# A nanobody against ThiS, one side chain at a time

The starting design is a 118-residue nanobody (VHH) with no reliably predicted position on its target, the bacterial thiamine biosynthesis protein ThiS. Every structure and outcome described here is computed rather than measured.

Target sequence: MPTATIKLYSVLAQHLPPGAEKNTAPLQIDAATTVGGLIGSLNLPPQHCHLVLLNGVFVPPDARGSTPVRDGDALAIWPPVAGG

Starting design: QVQLVESGGGLVQAGGSLRLSCAASGFTLSRNMNAWFRRAPGKEREFVAAILPNSDTTFYTDSVKGRFTISRDHAKNTVSLQMNSLRPEDTAVYYCATIIYSTYGMYWGQGTRVTVSA

Here is the predicted structure of the unmutated complex.
């Protein structure tokens, strides 16, 4: 099963599936999965998706809908402010 | 008129240290997330370190943890990257970046070259 690693920080961590450890969880993906698609399916507020890194490379907002996520990729997302 | 200007790059032997600086004009750094990225020849810009607005909470890519320190100087409106125990694989052009809180836009400096010789 193709799988990516999702890392969500601060207030975004509340959107991780059950069983996540240290802000990190595995996520099943398919051939159509994009960065923007994952943001939507995880119900992440777009205003909180400030720094978005795919394998350490910045994905700007206008590229998220067209940037594929593949097996073994790591997607990390930070909000604009630190959590409380 | 957001501007970011990096300085402090150069040639250094492995095991040495460099301190990079990034001066900002047109905005106040403390309200924004600030980051350092680097680009080795033939590769994309890769994340190195970030410092979050207002809290000074920091994050680092694994390969630099314990060796690099990102910091902010509010009085000078600058962000710095202290790089210790440098290795040849740290050779890259280093870019200062700011993600603007209100617009989510990313602003980049011109880059400063760091070369670490064996």
């Amino acid at each position: 099963m193709p799988t990516a690693t999702i890392k969500l920080y601060s207030v975004l961590a509340q959107h991780l599936p059950p069983g996540a450890e240290k802000n990190t969880a595995p996520l099943q993906i398919d051939a159509a999965t994009t960065v923007g698609g994952l943001i939507g399916s995880l119900n992440l507020p777009p205003q909180h998706c400030h720094l978005v890194l795919l394998n350490g490379v910045f994905v700007p907002p206008d590229a998220r809908g067209s940037t594929p996520v593949r097996d073994g990729d790591a997607l990390a997302i930070w909000p604009p402010v630190a959590g409380g | 008129q957001v501007q970011l200007v990096e300085s402090g790059g150069g040639l250094v032997q492995a095991g040495g240290s460099l301190r990079l600086s990034c001066a900002a004009s047109g905005f106040t750094l403390s309200r924004n997330m600030n980051a350092w990225f680097r680009r080795a020849p033939g590769k994309e810009r890769e994340f190195v370190a970030a410092i979050l607005p207002n809290s000074d909470t920091t994050f680092y890519t694994d390969s630099v943890k314990g060796r690099f320190t990102i910091s902010r100087d509010h009085a000078k409106n600058t962000v710095s990257l202290q790089m210790n125990s440098l290795r040849p694989e740290d050779t890259a052009v280093y870019y200062c970046a700011t993600i603007i809180y209100s617009t989510y836009g990313m602003y980049w400096g011109q880059g400063t070259r760091v070369t670490v010789s064996a």

Residues are numbered sequentially along each chain, not by an antibody scheme.

## F59D

Binder Phe59, in CDR2, has no definable partners while the pose is uncertain. With aspartate there, the design is predicted to perform like the running best, which remains the starting sequence. The pose stays unresolved, so this says little about the position.

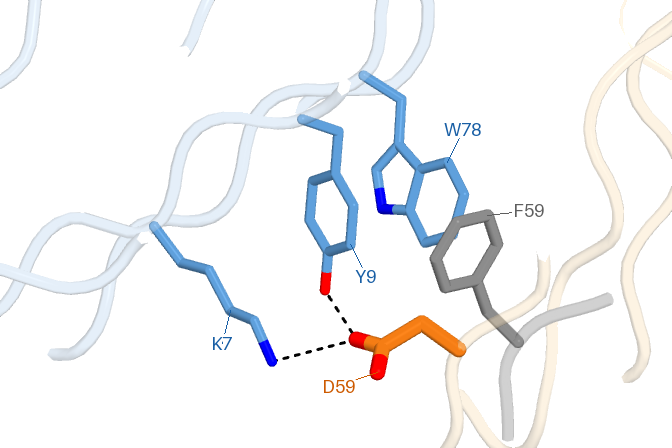
F59D near target Lys7, Tyr9 and Trp78, with the old side chain gray, the new one orange and target residues blue. Throughout, dashed lines are the polar contacts of just the one model drawn; the text follows the consensus of the predictions, so the two can differ.

## Y104G

Binder Tyr104, in CDR3 and likewise without assignable contacts, becomes glycine. In silico, this looks like a large upgrade, and it is carried forward. A defined pose emerges, with Gly104 just brushing target His50, Phe58 and Pro61. Glycine offers little itself, so the tyrosine ring was probably obstructing the fit.

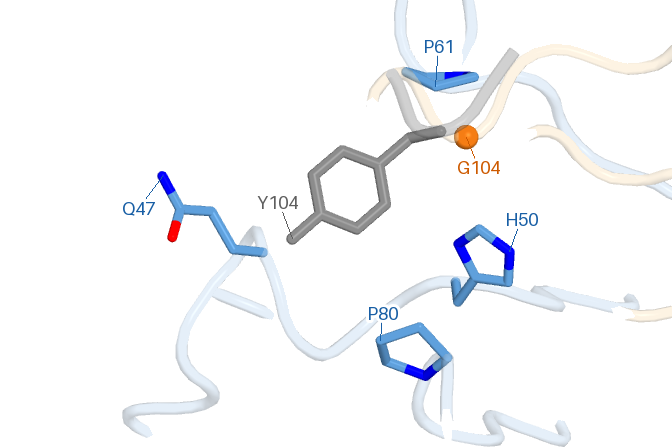
Y104G with target Gln47, His50, Pro61 and Pro80.

## Y101R

Arginine replaces binder Tyr101, a CDR3 residue resting on target Pro80 and Val81. The computed verdict is neutral, and tyrosine stays. Arg101 only grazes those residues and target His50; the contacts do not explain why the looser packing is tolerated.

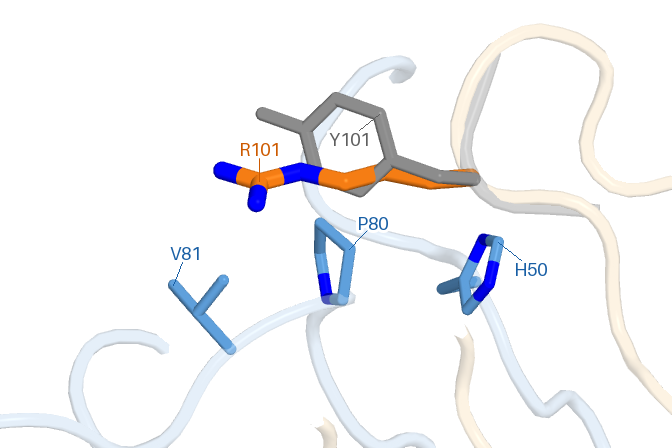
Y101R with target His50, Pro80 and Val81.

## I99H

Binder Ile99, in CDR3, lies against target His50 and Leu51 and has a backbone hydrogen bond to His50. The histidine design is predicted to underperform the running best by a wide margin. It no longer docks convincingly, perhaps because a rigid, polar ring is a poor partner for the target's leucine.

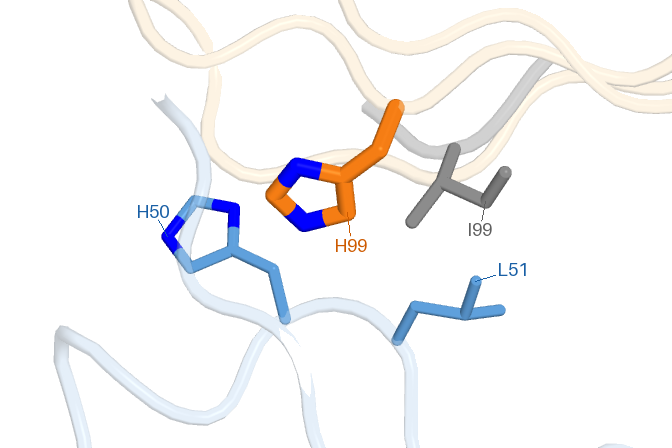
I99H with target His50 and Leu51.

## P53A

Binder Pro53, in CDR2, sits against target Pro80 and Val81. Checked computationally, alanine looks like a wash and is not kept. Ala53 forms a main-chain hydrogen bond with target Pro80, and binder Met33 gains packing there, possibly offsetting the loss of the binder's proline ring.

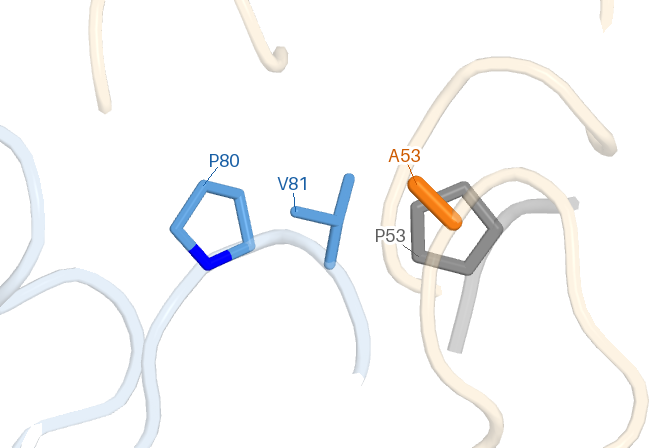
P53A with target Pro80 and Val81.

## Y101A

This change removes the ring that binder Tyr101 lays on target Pro80 and Val81. The predicted verdict is a loss. Ala101 only skims target His50, and binder Pro53 loses its packing on Val81. A methyl group seems too short to cover this surface.

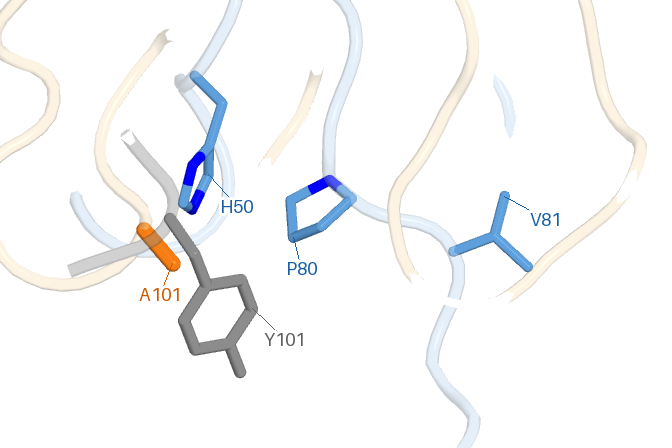
Y101A with target His50, Pro80 and Val81.

## N54M

Binder Asn54, in CDR2, makes only glancing contact with target Val81. With methionine, the design is expected to match the running best, which stands. Met54 finds no lasting partner, and binder Tyr101 loses its packing on Val81, suggesting that neither contact matters much.

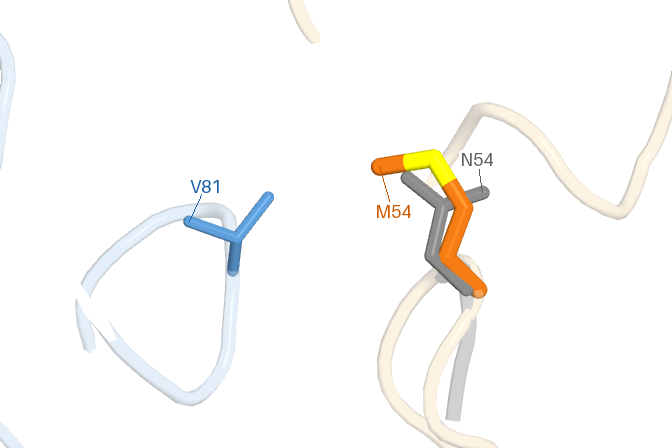
N54M with target Val81.

## F59H

In the docked binder, Phe59 leans on target Tyr9 and Trp78. Histidine here looks like a downgrade in the model. His59 keeps both contacts and adds a hydrogen bond to Trp78, while binder Tyr101 loses packing on target Val81. That loss was harmless with N54M, so the likelier cause is that these aromatic neighbors prefer a nonpolar ring.

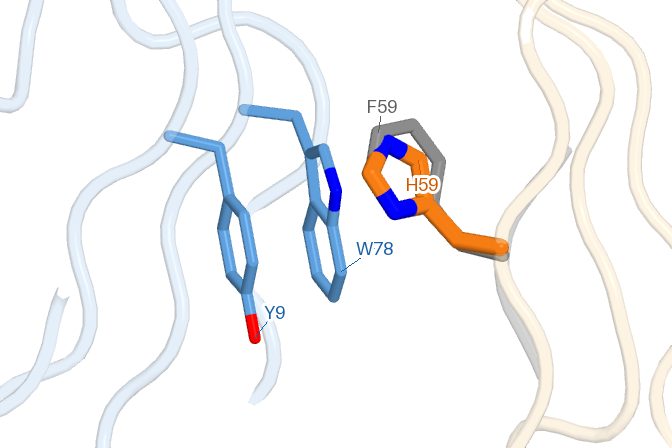
F59H with target Tyr9 and Trp78.

## G104A

Binder Gly104, lightly touching target His50, Phe58 and Pro61, gains a methyl group. The prediction is neutral, and glycine is retained. Ala104 settles against His50, so there appears to be room for a very small side chain, though no clear reward.

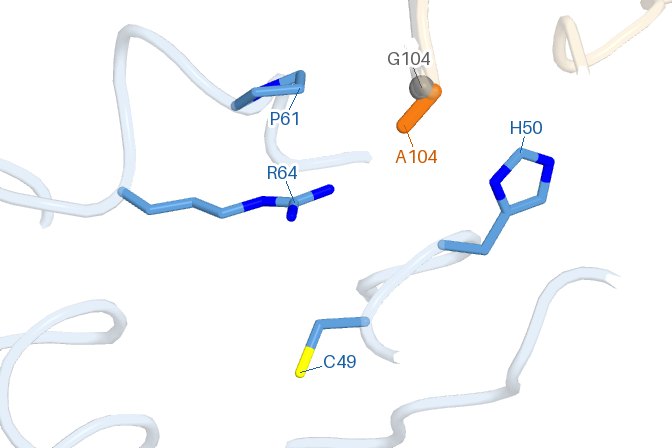
G104A with target Cys49, His50, Pro61 and Arg64.

## S30R

Binder Ser30, in CDR1, has no persistent contact with the target. The arginine design is modelled as performing like the running best and is set aside. Arg30 finds no partner either, as expected for a position outside the interface.

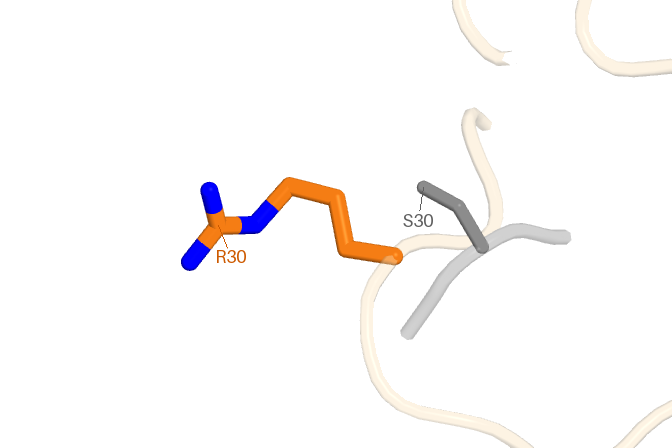
S30R, with no target residue close enough to be drawn.

## I99L

Binder Ile99, with its packing on target His50 and Leu51 and its backbone hydrogen bond, becomes its isomer leucine. In silico, this looks like an upgrade, and it joins the running best. Leu99 keeps both packing partners and adds target Phe58, although the hydrogen bond and binder Met33's packing on His50 disappear. Moving the branch outward probably fits this hydrophobic patch better.

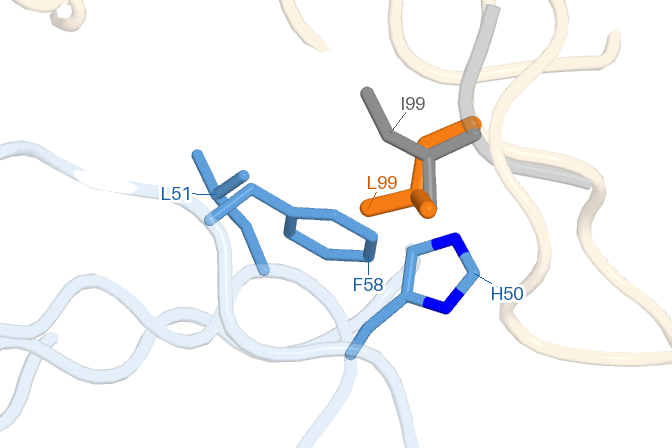
I99L with target His50, Leu51 and Phe58.

## P53L

Leucine replaces binder Pro53, which contacts target Pro80 and Val81. The computed verdict is a gain, and the change is kept. The leucine packs against both and makes a main-chain hydrogen bond with Pro80. Binder Met33 now meets target His50 and Pro80, and binder Thr57 meets target Ala82. Unlike proline, leucine has a backbone NH to donate, but alanine made such a bond without benefit, so the larger nonpolar side chain probably matters.

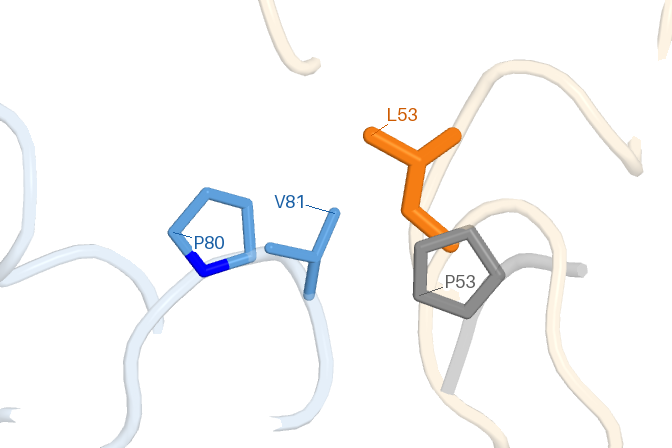
P53L with target Pro80 and Val81.

## Y101E

Binder Tyr101, now packed against target Pro80 alone, becomes glutamate. The design is predicted to fall far below the running best. Glu101 scarcely reaches target His50 and Pro80. Aromatic rings stack well on proline, whereas a carboxylate probably pays to shed water there and gets little back.

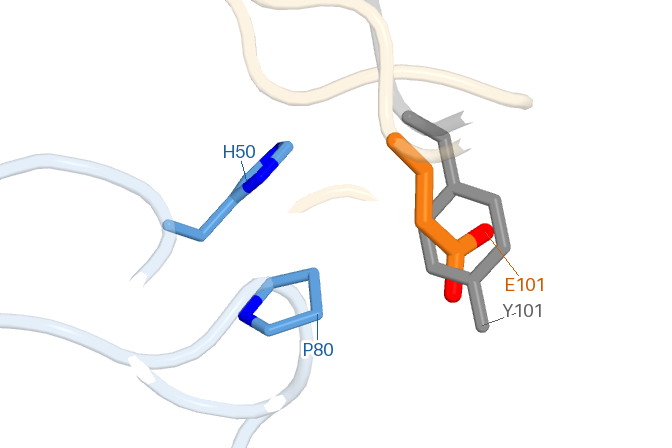
Y101E with target His50 and Pro80.

## L53A

Binder Leu53 covers target Pro80 and Val81 and bonds to the Pro80 backbone. Trimming it to alanine looks like a downgrade in the prediction. Ala53 lacks the hydrogen bond this time and merely brushes target Pro80, Val81 and Ala82, supporting the idea that leucine's bulk holds the loops together.

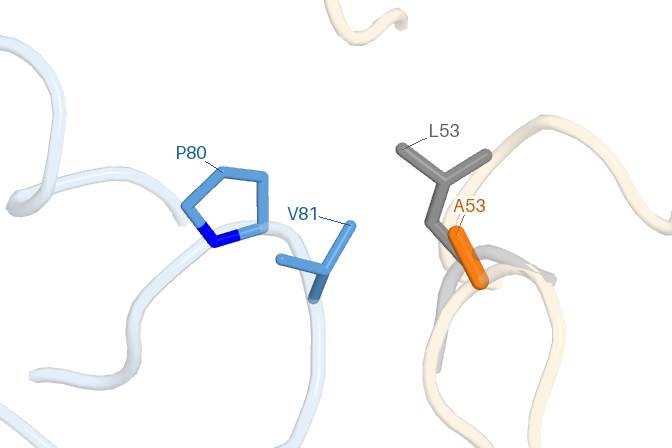
L53A with target Pro80 and Val81.

## Y101D

Aspartate replaces binder Tyr101, the ring on target Pro80. The modelled verdict is a large loss. Asp101 makes only faint contact with target His50, and binder Thr57 loses its packing on target Ala82. Both acids fare badly where arginine was earlier tolerated, which suggests a penalty for negative charge beyond the lost packing.

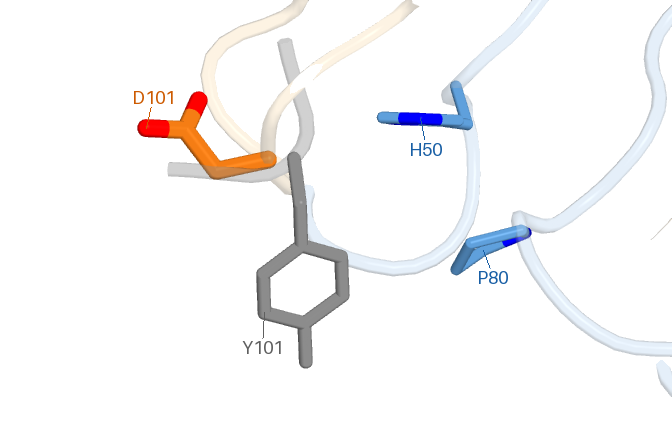
Y101D with target His50 and Pro80.

## G104N

Binder Gly104, at the fringe of target His50, Phe58 and Pro61, becomes asparagine. This design is predicted to underperform the running best severely. Asn104 hydrogen-bonds to His50 and presses on Pro61, but binder Met33 loses its packing on target Pro80. As with tyrosine, the side chain may be too large, disturbing the fit despite its new contacts.

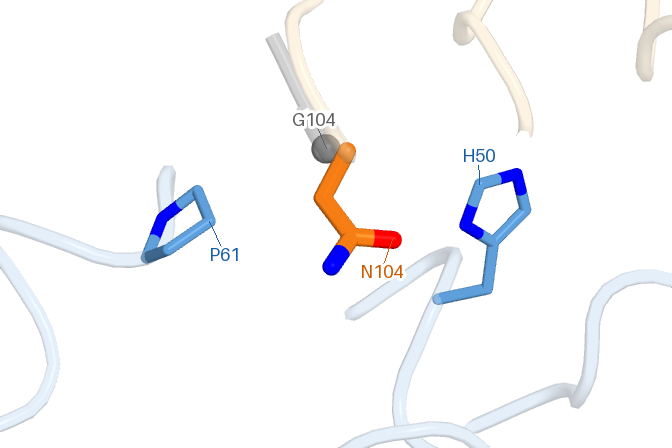
G104N with target His50 and Pro61.

## L52K

Binder Leu52, in CDR2, rests on target Val81 and Ala82. Checked in silico, lysine looks like a major downgrade. No dependable pose remains, plausibly because a charged amine is costly to bury against this nonpolar loop.

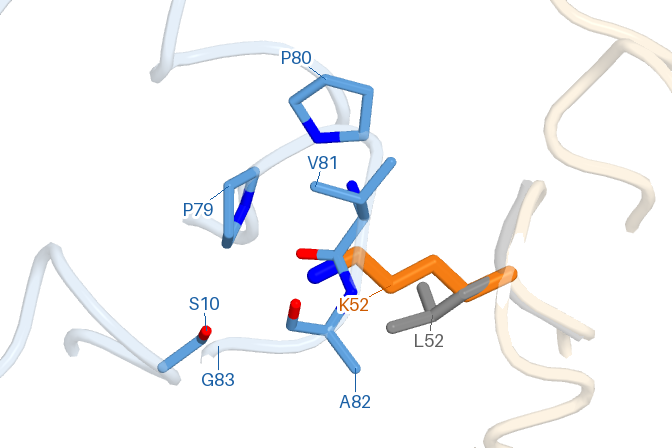
L52K laid onto the earlier design's pose, with target Ser10 and Pro79 through Gly83.

## L52F

The same binder Leu52, against target Val81 and Ala82, becomes phenylalanine. The predicted verdict is a gain, and the change is adopted. Phe52 keeps both partners and also reaches target Trp78 and Pro80. The broader ring probably covers more of this surface while preserving its nonpolar character.

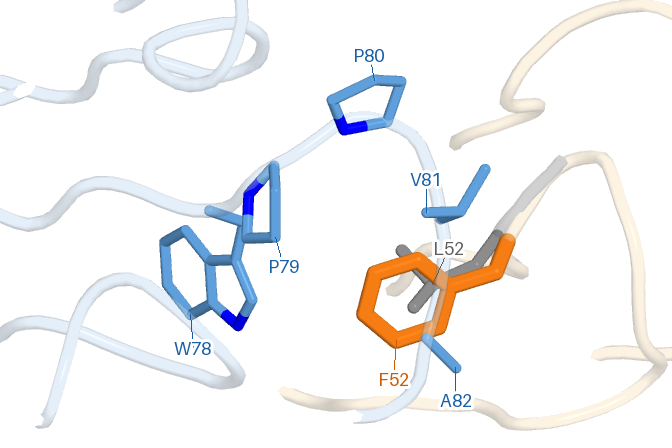
L52F with target Trp78, Pro79, Pro80, Val81 and Ala82.

## The resulting design

The best design overall combines L52F, P53L, I99L and Y104G. It is predicted to be far better than the start, with a confidently modelled interface.

Final design: QVQLVESGGGLVQAGGSLRLSCAASGFTLSRNMNAWFRRAPGKEREFVAAIFLNSDTTFYTDSVKGRFTISRDHAKNTVSLQMNSLRPEDTAVYYCATLIYSTGGMYWGQGTRVTVSA

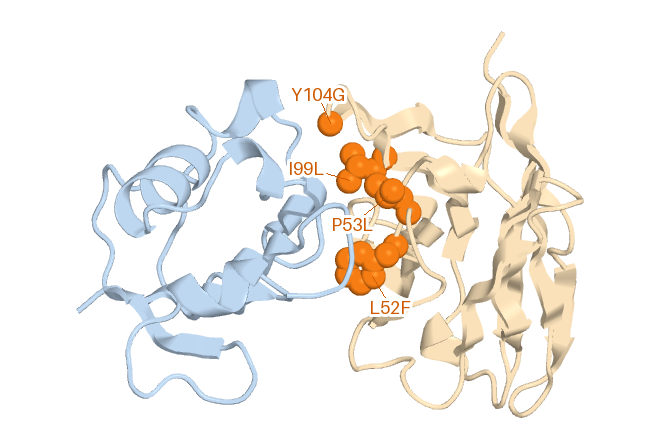
The whole final complex, with the target pale blue, the binder pale orange and the side chains that differ from the start as orange spheres.

## What ThiS wants from a binder

The predictions favor nonpolar coverage of two target regions. On the stretch from Trp78 to Ala82, they favor an aromatic ring at binder position 52, leucine at 53 and tyrosine at 101, with binder Thr57 touching Ala82. On the patch formed by target His50, Leu51 and Phe58, they favor leucine at binder position 99. Binder Met33 and Phe59 bridge the two regions, and position 59 does better with phenylalanine than histidine.

Other contacts were never varied, so their preferences are unknown. Binder Met106 meets target Phe58, while the binder's framework residues Phe37, Glu44 and Phe47 together cover target Leu51, Leu53 and Gly56 through Phe58. Phe47 also shares a main-chain hydrogen bond with Gly56.

Binder position 104 is predicted to do best as glycine or alanine. The models disfavor lysine at 52, histidine at 99, acids at 101, and cutting binder Leu53 or Tyr101 back to alanine. An added hydrogen bond is no guarantee of predicted improvement: this surface appears to reward well-fitted hydrophobic side chains, and clearance where space is tight.